Scientist: How does a small helical binder cover a site where tryptophan and leucine lie among charged and polar side chains? It has to bury the nonpolar surface without stranding charges away from water. The target is a type II toxin-antitoxin system RelE/ParE family toxin.

Target sequence: MSAKRGDRAAPPPRPGGYTLRFATNDAAKGWEELCRLAPANTRAAFDAIESDPCPSPPSSRQHPLKGSLSSAGHNGKTLPQWQYEVTAGGRIWYLPDHDTRTCWIKHAGTGHPKATD

Starting minibinder, 92 residues: NFFPENDDADEQDRADFLELAQITAQILKEDPDNKDAGAVYKDVMARMSRRLALEAVRRLSPEQRQAVLDYFRNNGDREILRPLQRLVAEAQ

A model of the two together, with the target as the first chain:
């Protein structure tokens, strides 16, 4: 996905870090809502996923999903699916691809209707 | 402020929203206390116009519809419960 005029620029990954990319338009829109509503928490989520997308041991905030959510497809690959809890209602679901050092953001959202503050 | 009358997603977003709503509703049927599935179901529904949300509910089985209603009722979620109840009643 190519950046467009008006987009907020993302920093490059830190050395050894993962690249975060949006797998869906839903994730891109939800990410922007999280940035608006919970900027500090969303920054922390970005940093955590970039630096260590699959922590061992997992935490209550950052952990693999279970059951039928434990994996998802992206570009013909089946990848493990993880969650980062940004806020009490806000979640990021992402797919670490260790081969390409990319985390595909499958879903992002605040748990609230799309609206003004 | 769920389900405004005039806020349709584009075609790509529509497919993603409908799929994710159905998957998370199915998870809530299988695991009624799954807070992750509940949170994402709410997120996705929150982006839908009323027309799209009604379609999302109509794609659910009666058991899936009951599971999402039970989830939000049991968790006391006042934002989505009544709008969702109205959609489920209309879908039937």
């Amino acid at each position: 996905m190519s950046a467009k005029r008006g987009d907020r620029a993302a920093p490059p990954p830190r050395p050894g870090g993962y690249t975060l990319r949006f797998a869906t338009n839903d994730a891109a829109k939800g990410w922007e809502e999280l940035c608006r509503l919970a900027p500090a928490n969303t920054r922390a989520a970005f940093d955590a996923i970039e630096s260590d997308p699959c922590p061992s041991p997992p935490s209550s905030r950052q952990h693999p999903l279970k059951g039928s959510l434990s994996s998802a497809g992206h570009n013909g690959k089946t990848l493990p699916q993880w969650q980062y809890e940004v806020t009490a209602g806000g979640r990021i679901w992402y797919l670490p691809d260790h081969d390409t050092r990319t985390c595909w953001i499958k879903h992002a959202g605040t748990g609230h209707p799309k609206a003004t503050d | 402020n769920f389900f405004p009358e005039n806020d349709d997603a584009d075609e790509q977003d529509r497919a993603d929203f409908l799929e994710l709503a159905q998957i998370t509703a199915q998870i809530l049927k299988e695991d009624p206390d799954n807070k992750d599935a509940g949170a994402v179901y709410k997120d996705v529904m929150a982006r839908m116009s009323r027309r799209l949300a009604l379609e999302a509910v109509r794609r659910l089985s009666p058991e899936q519809r009951q599971a999402v209603l039970d989830y939000f009722r049991n968790n006391g979620d006042r934002e989505i419960l009544r709008p969702l109840q109205r959609l489920v009643a209309e879908a039937q």

Colleague: Every structure and binding outcome here is a computational prediction, and none comes from an assay. Each step is compared with the reference, the best design so far.

Scientist: What do the binder replacements N1Q, at the chain's beginning, and K35V, in helix 2, do?

Colleague: The starting design has no reliable placement on the target, so its residues have no assignable contacts. Predicted binding is unchanged, and the variant's placement is just as uncertain.

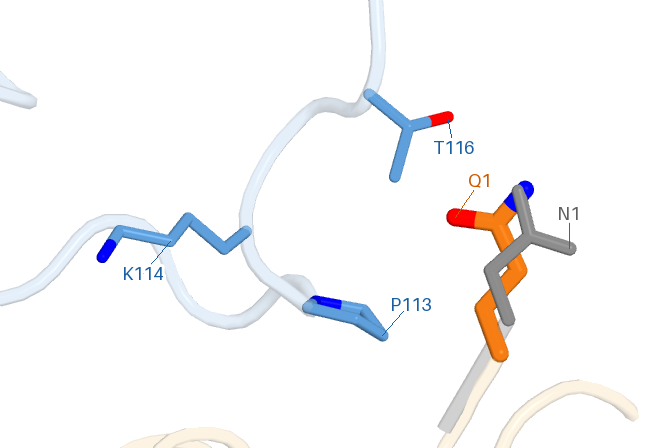
Binder N1Q with target P113, K114 and T116, showing the old side chain in gray, the new one in orange and target residues in blue. Dashes in these pictures mark polar contacts in a single prediction; some don't hold up in repeat predictions, and the text doesn't count them.

Scientist: What about L20D in helix 1 with K42L in helix 2?

Colleague: The pair is predicted to be deleterious. Trading leucine for a charge may cost nonpolar packing, but there is no dependable structure, and either replacement could be responsible.

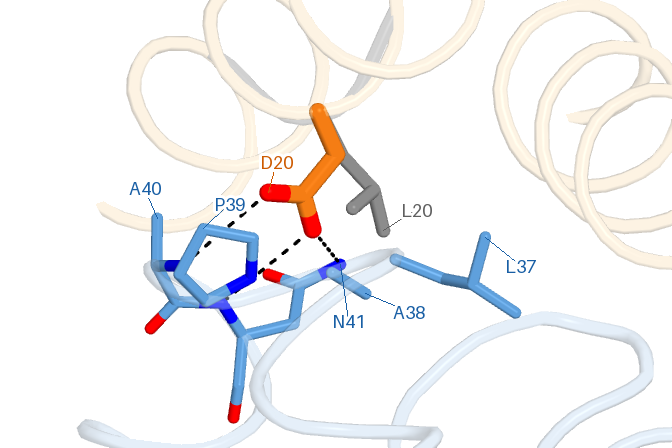
Binder L20D, with the old binder overlaid on the new pose, and target L37, P39 and N41.

Scientist: And T24A, in helix 1?

Colleague: It is predicted to be neutral. Removing threonine's hydroxyl and branching leaves the binder's position unresolved.

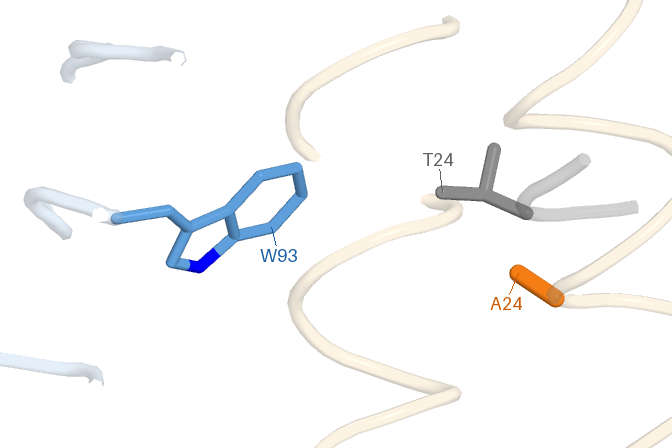
Binder T24A with target W93.

Scientist: Suppose that position takes a ring, T24Y, alongside V40K in helix 2.

Colleague: This is a poorer predicted binder. Added bulk or added charge might be at fault, but no trustworthy contacts distinguish them.

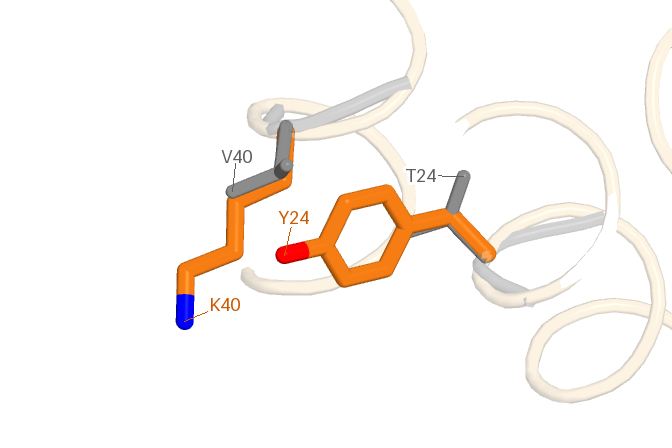
Binder V40K and T24Y, with the old binder overlaid on the new pose and no target residue near enough to draw.

Scientist: How does R47Q, in helix 2, fare?

Colleague: Predicted binding is reduced. Glutamine is shorter and uncharged, which suggests that arginine's reach or charge matters, though no partner can be assigned here.

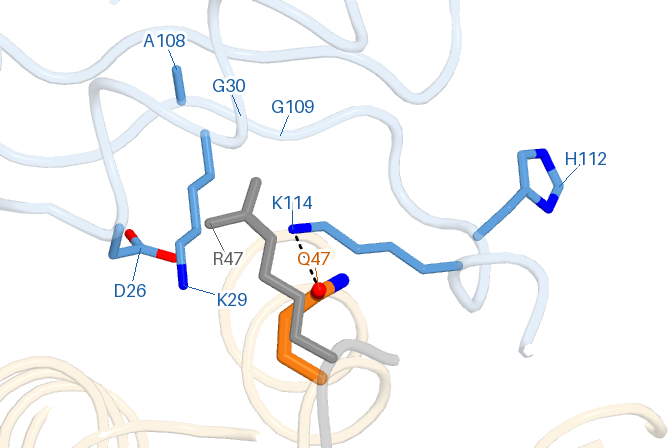
Binder R47Q with target D26, K29 and A108.

Scientist: What of F2L, in the opening loop, with V40F?

Colleague: Together they are predicted to be deleterious. One ring goes and another arrives, and without a settled pose their effects remain unexplained.

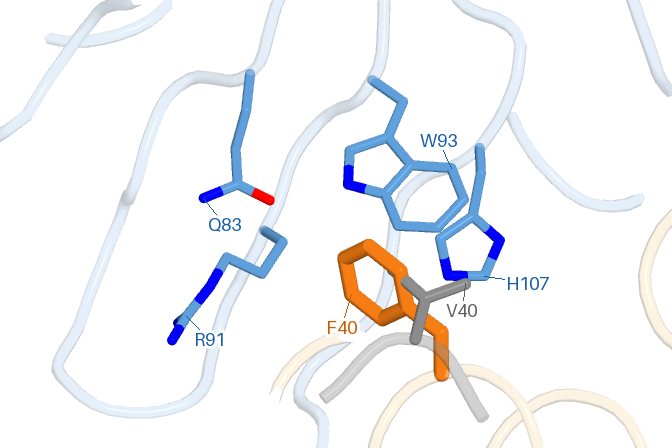
Binder V40F with target Q83, R91, W93 and H107.

Scientist: And the loop replacement D10E?

Colleague: Predicted binding is unchanged. The side chain keeps its charge and gains one methylene, and the placement stays uncertain.

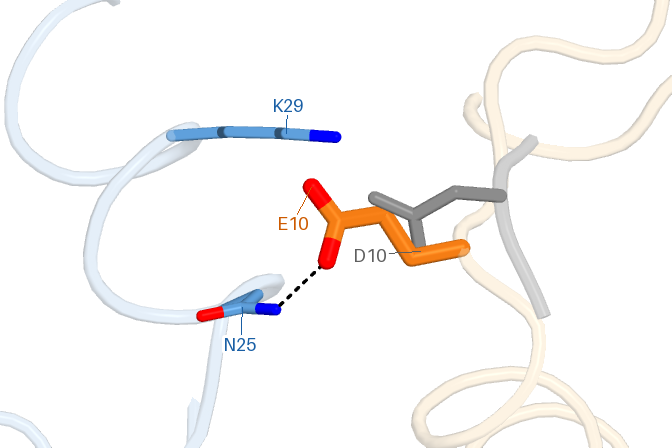
Binder D10E with target N25 and K29.

Scientist: What happens with D36W, in helix 2?

Colleague: It gives a poorer predicted binder, again without a reliable pose. Perhaps this position suits a small acid better than a bulky ring.

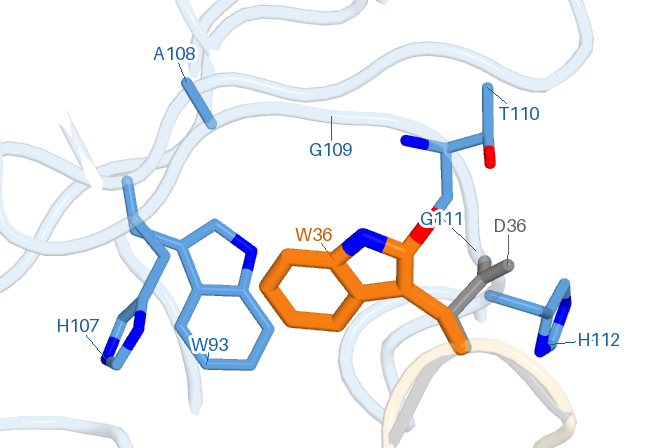
Binder D36W, with the old binder overlaid on the new pose, and target W93, H107 and H112.

Scientist: How about L20G?

Colleague: That is predicted to be deleterious. No contacts can be trusted, but glycine, like the earlier aspartate, removes nonpolar surface and favors helix less than leucine does, so either effect may contribute.

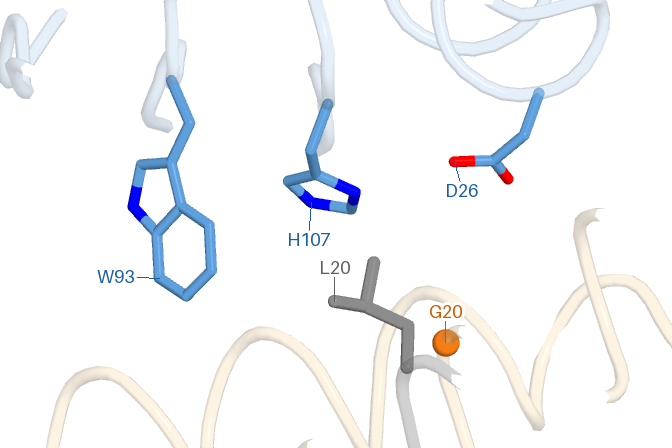
Binder L20G with target D26, W93 and H107.

Scientist: What if each of these helices gives up an acid, through D16L and D43A?

Colleague: Predicted binding is reduced, with no firm structure to say which replacement matters. The starting design is still the reference.

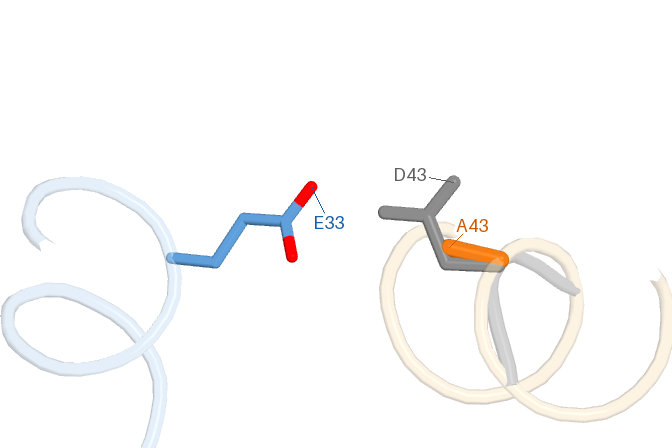
Binder D43A, with the old binder overlaid on the new pose, and target E33.

Scientist: What about I23Q in helix 1 with K42R in helix 2?

Colleague: Neither old residue has assignable contacts. Predicted binding is greatly improved, and this variant becomes the reference. It has a well-defined pose, with binder Q23 against target L69 and binder R42 against target H112. Glutamine may suit a partly exposed edge, and arginine's flat guanidinium can lie against a ring, but neither replacement can be credited alone.

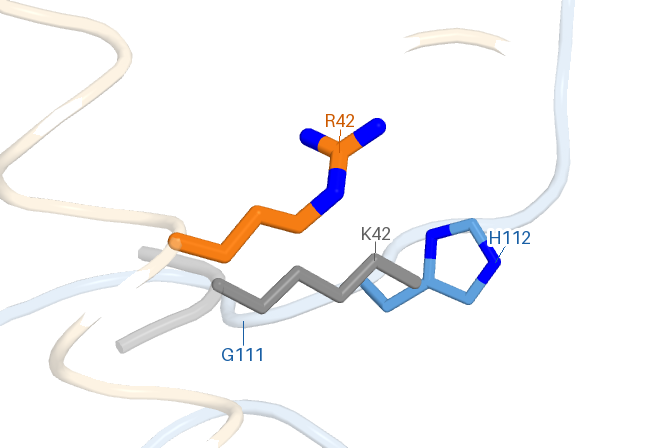
Binder K42R with target G111 and H112.

Scientist: With both carried forward, what does V40E do?

Colleague: Binder V40 rests against target W93 and H107. The replacement is predicted to be strongly deleterious, and the defined pose is lost. A carboxylate pressed against those rings would probably shed water without adequate compensation.

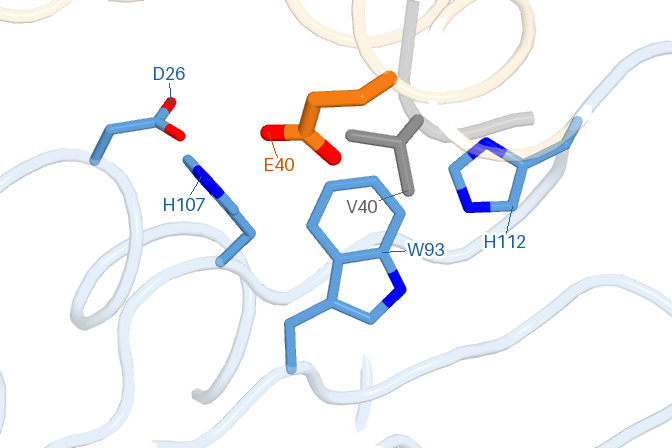
Binder V40E with target D26, W93, H107 and H112.

Scientist: And D16Y, in helix 1?

Colleague: Binder D16 lies against target T24. The variant is a much poorer predicted binder and cannot be placed reliably. Tyrosine may be too large or the acid may matter, and both readings fit the earlier pair containing D16L.

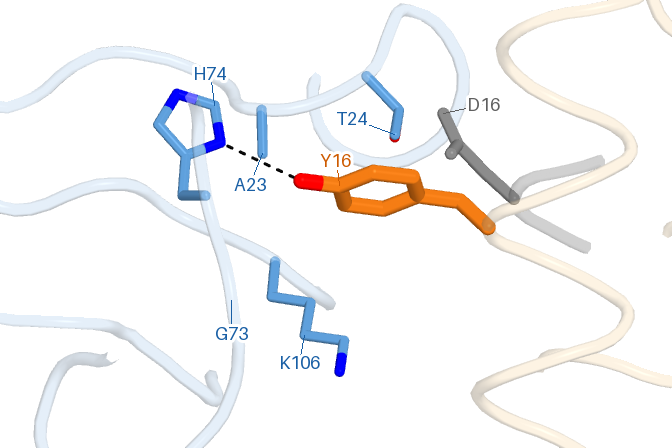
Binder D16Y with target A23, T24 and K106.

Scientist: What does reversing a charge with R47E do?

Colleague: Binder R47 forms salt bridges with target D26 and E33, touches the former closely, and hydrogen-bonds to the backbone of target A108. Predicted binding is sharply reduced, leaving no dependable pose. Glutamate would probably repel those acids. Along with R47Q, this points to a preference for a long, positive side chain.

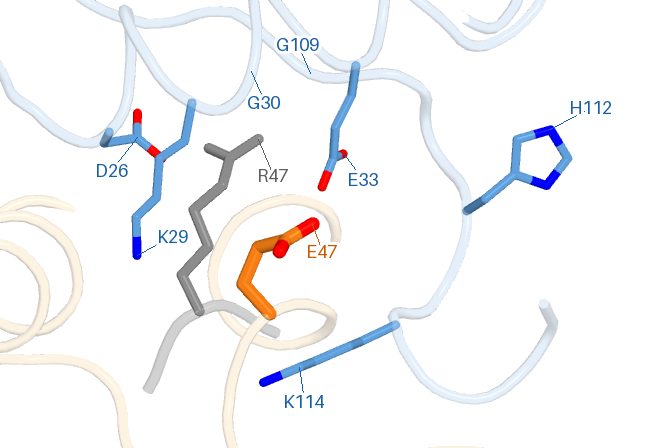
Binder R47E with target D26, K29 and E33.

Scientist: How does D36E fare?

Colleague: Binder D36 fits against target Q83 and R91, with a hydrogen bond to the first and a salt bridge to the second. The replacement is predicted to be strongly deleterious. Glutamate loses both bonds and only grazes target L65, L69, Q83 and W93. Since the charge is the same, the likely issue is geometry: an extra methylene can carry a carboxylate past its partners.

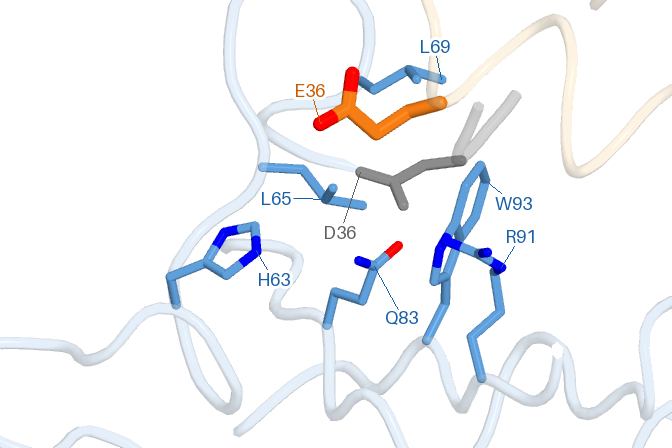
Binder D36E with target L65, L69, Q83, R91 and W93.

Scientist: And V40F by itself?

Colleague: The valine again starts against target W93 and H107. Predicted binding is greatly reduced, and the placement becomes uncertain. Phenylalanine is nonpolar too, so the space probably limits size as well as charge.

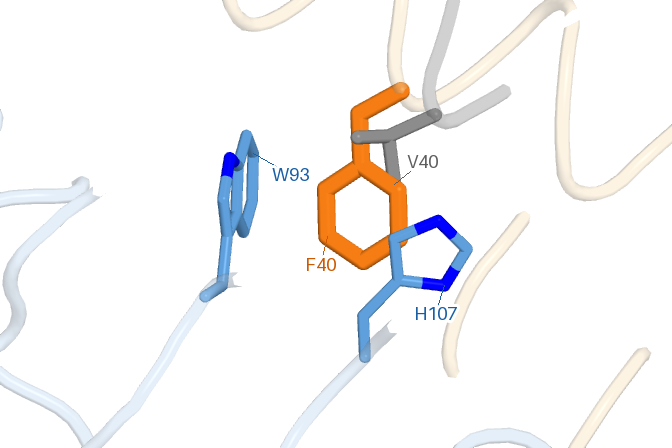
Binder V40F with target W93 and H107.

Scientist: What about F17R, in helix 1?

Colleague: Binder F17 leans on target D26. The variant is a much better predicted binder and becomes the reference. Arginine keeps that contact and adds a salt bridge, which plausibly suits an acid better than a phenyl ring does, despite the nearby positive charge of target K29. There are costs elsewhere. Binder R47 loses its bridge to target D26, binder D36 and A39 lose their packing against target R91, and binder D36 comes near the like charge of target E85.

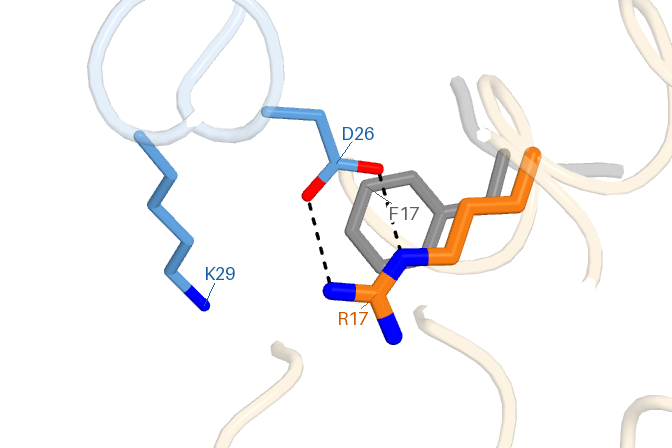
Binder F17R with target D26 and K29.

Scientist: From there, what do I27A in helix 1 and D43E in helix 2 do?

Colleague: Binder I27 touches target L69. Binder D43 lies against target H107 and G109, hydrogen-bonding to that histidine and to the backbone of target G111. Predicted binding is improved, so both replacements join the reference. Binder A27 and E43 keep the same packing partners, though the aspartate's hydrogen bonds go, as does the one from binder R47 to target A108. Meanwhile binder E19 gains a salt bridge with target K106, and binder E30 hydrogen-bonds to the side chain and backbone of target S68. Helix 1 may be settling differently, but the two replacements cannot be separated.

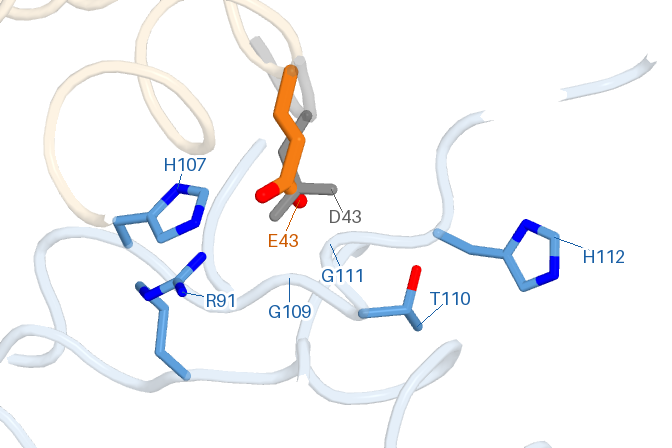
Binder D43E with target H107, G109 and G111.

Scientist: And T24F with D36Q?

Colleague: Binder T24 touches target W93, while binder D36 sits against target Q83 and R91 with its hydrogen bond and salt bridge. The pair is predicted to be strongly deleterious, so the reference stands. Binder F24 reaches target L69 as well as W93, but binder Q36 keeps only the hydrogen bond to target Q83. Binder L20 shifts from target W93 to K106, binder E43 gains a hydrogen bond to target H107, and binder R47 leaves target K29. The lost salt bridge could explain the result, as could crowding by the new ring.

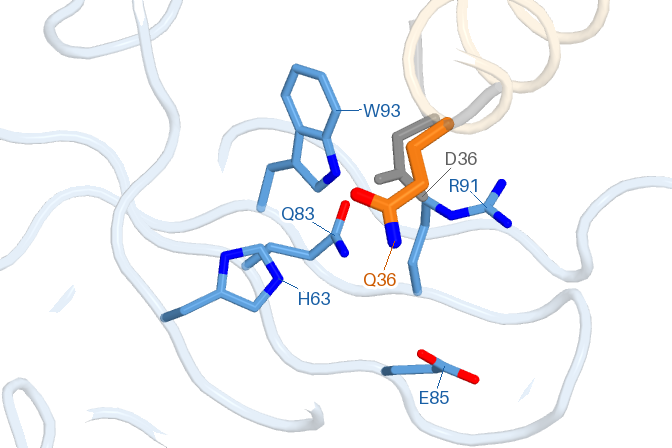
Binder D36Q with target Q83, E85, R91 and W93.

Scientist: Which design ranks highest overall?

Colleague: The one carrying F17R, I23Q, I27A, K42R and D43E. It is a far better predicted binder than the start, with a confidently modelled interface.

Its sequence: NFFPENDDADEQDRADRLELAQQTAQALKEDPDNKDAGAVYREVMARMSRRLALEAVRRLSPEQRQAVLDYFRNNGDREILRPLQRLVAEAQ

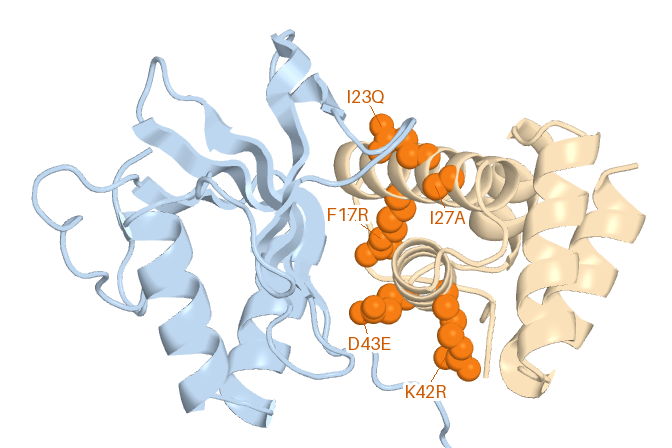
The final complex, with the target in pale blue, the binder in pale orange and side chains that differ from the start as orange spheres.

Scientist: So what does this target want from a binder?

Colleague: The predictions favor a compact, largely nonpolar center ringed by well-placed charges. Binder L20, T24 and V40 cover target W93, and the valine also meets target R91 and H107. Leucine is favored at binder position 20 and a small nonpolar residue at 40. Position 24 is less clear, since alanine is neutral only in a design with no settled pose.

Around that center, the models favor a short acid at binder position 36 for target Q83 and R91, and arginines at binder positions 17 and 47 for target D26 and E33, respectively. Binder Q23 with R42, and A27 with E43, are supported only as pairs. In the final model, binder R42 lies against target P113, and binder Q23 has no evident contact. At the rim, binder D8, D13, E19 and E30 meet target K29, N25, K106 and S68, respectively, though no replacement tests them.

The predictions argue against bulk or charge at binder position 40, glycine at 20, a large ring at 16, loss of the positive charge at 47, and lengthening the acid at 36, even by one carbon.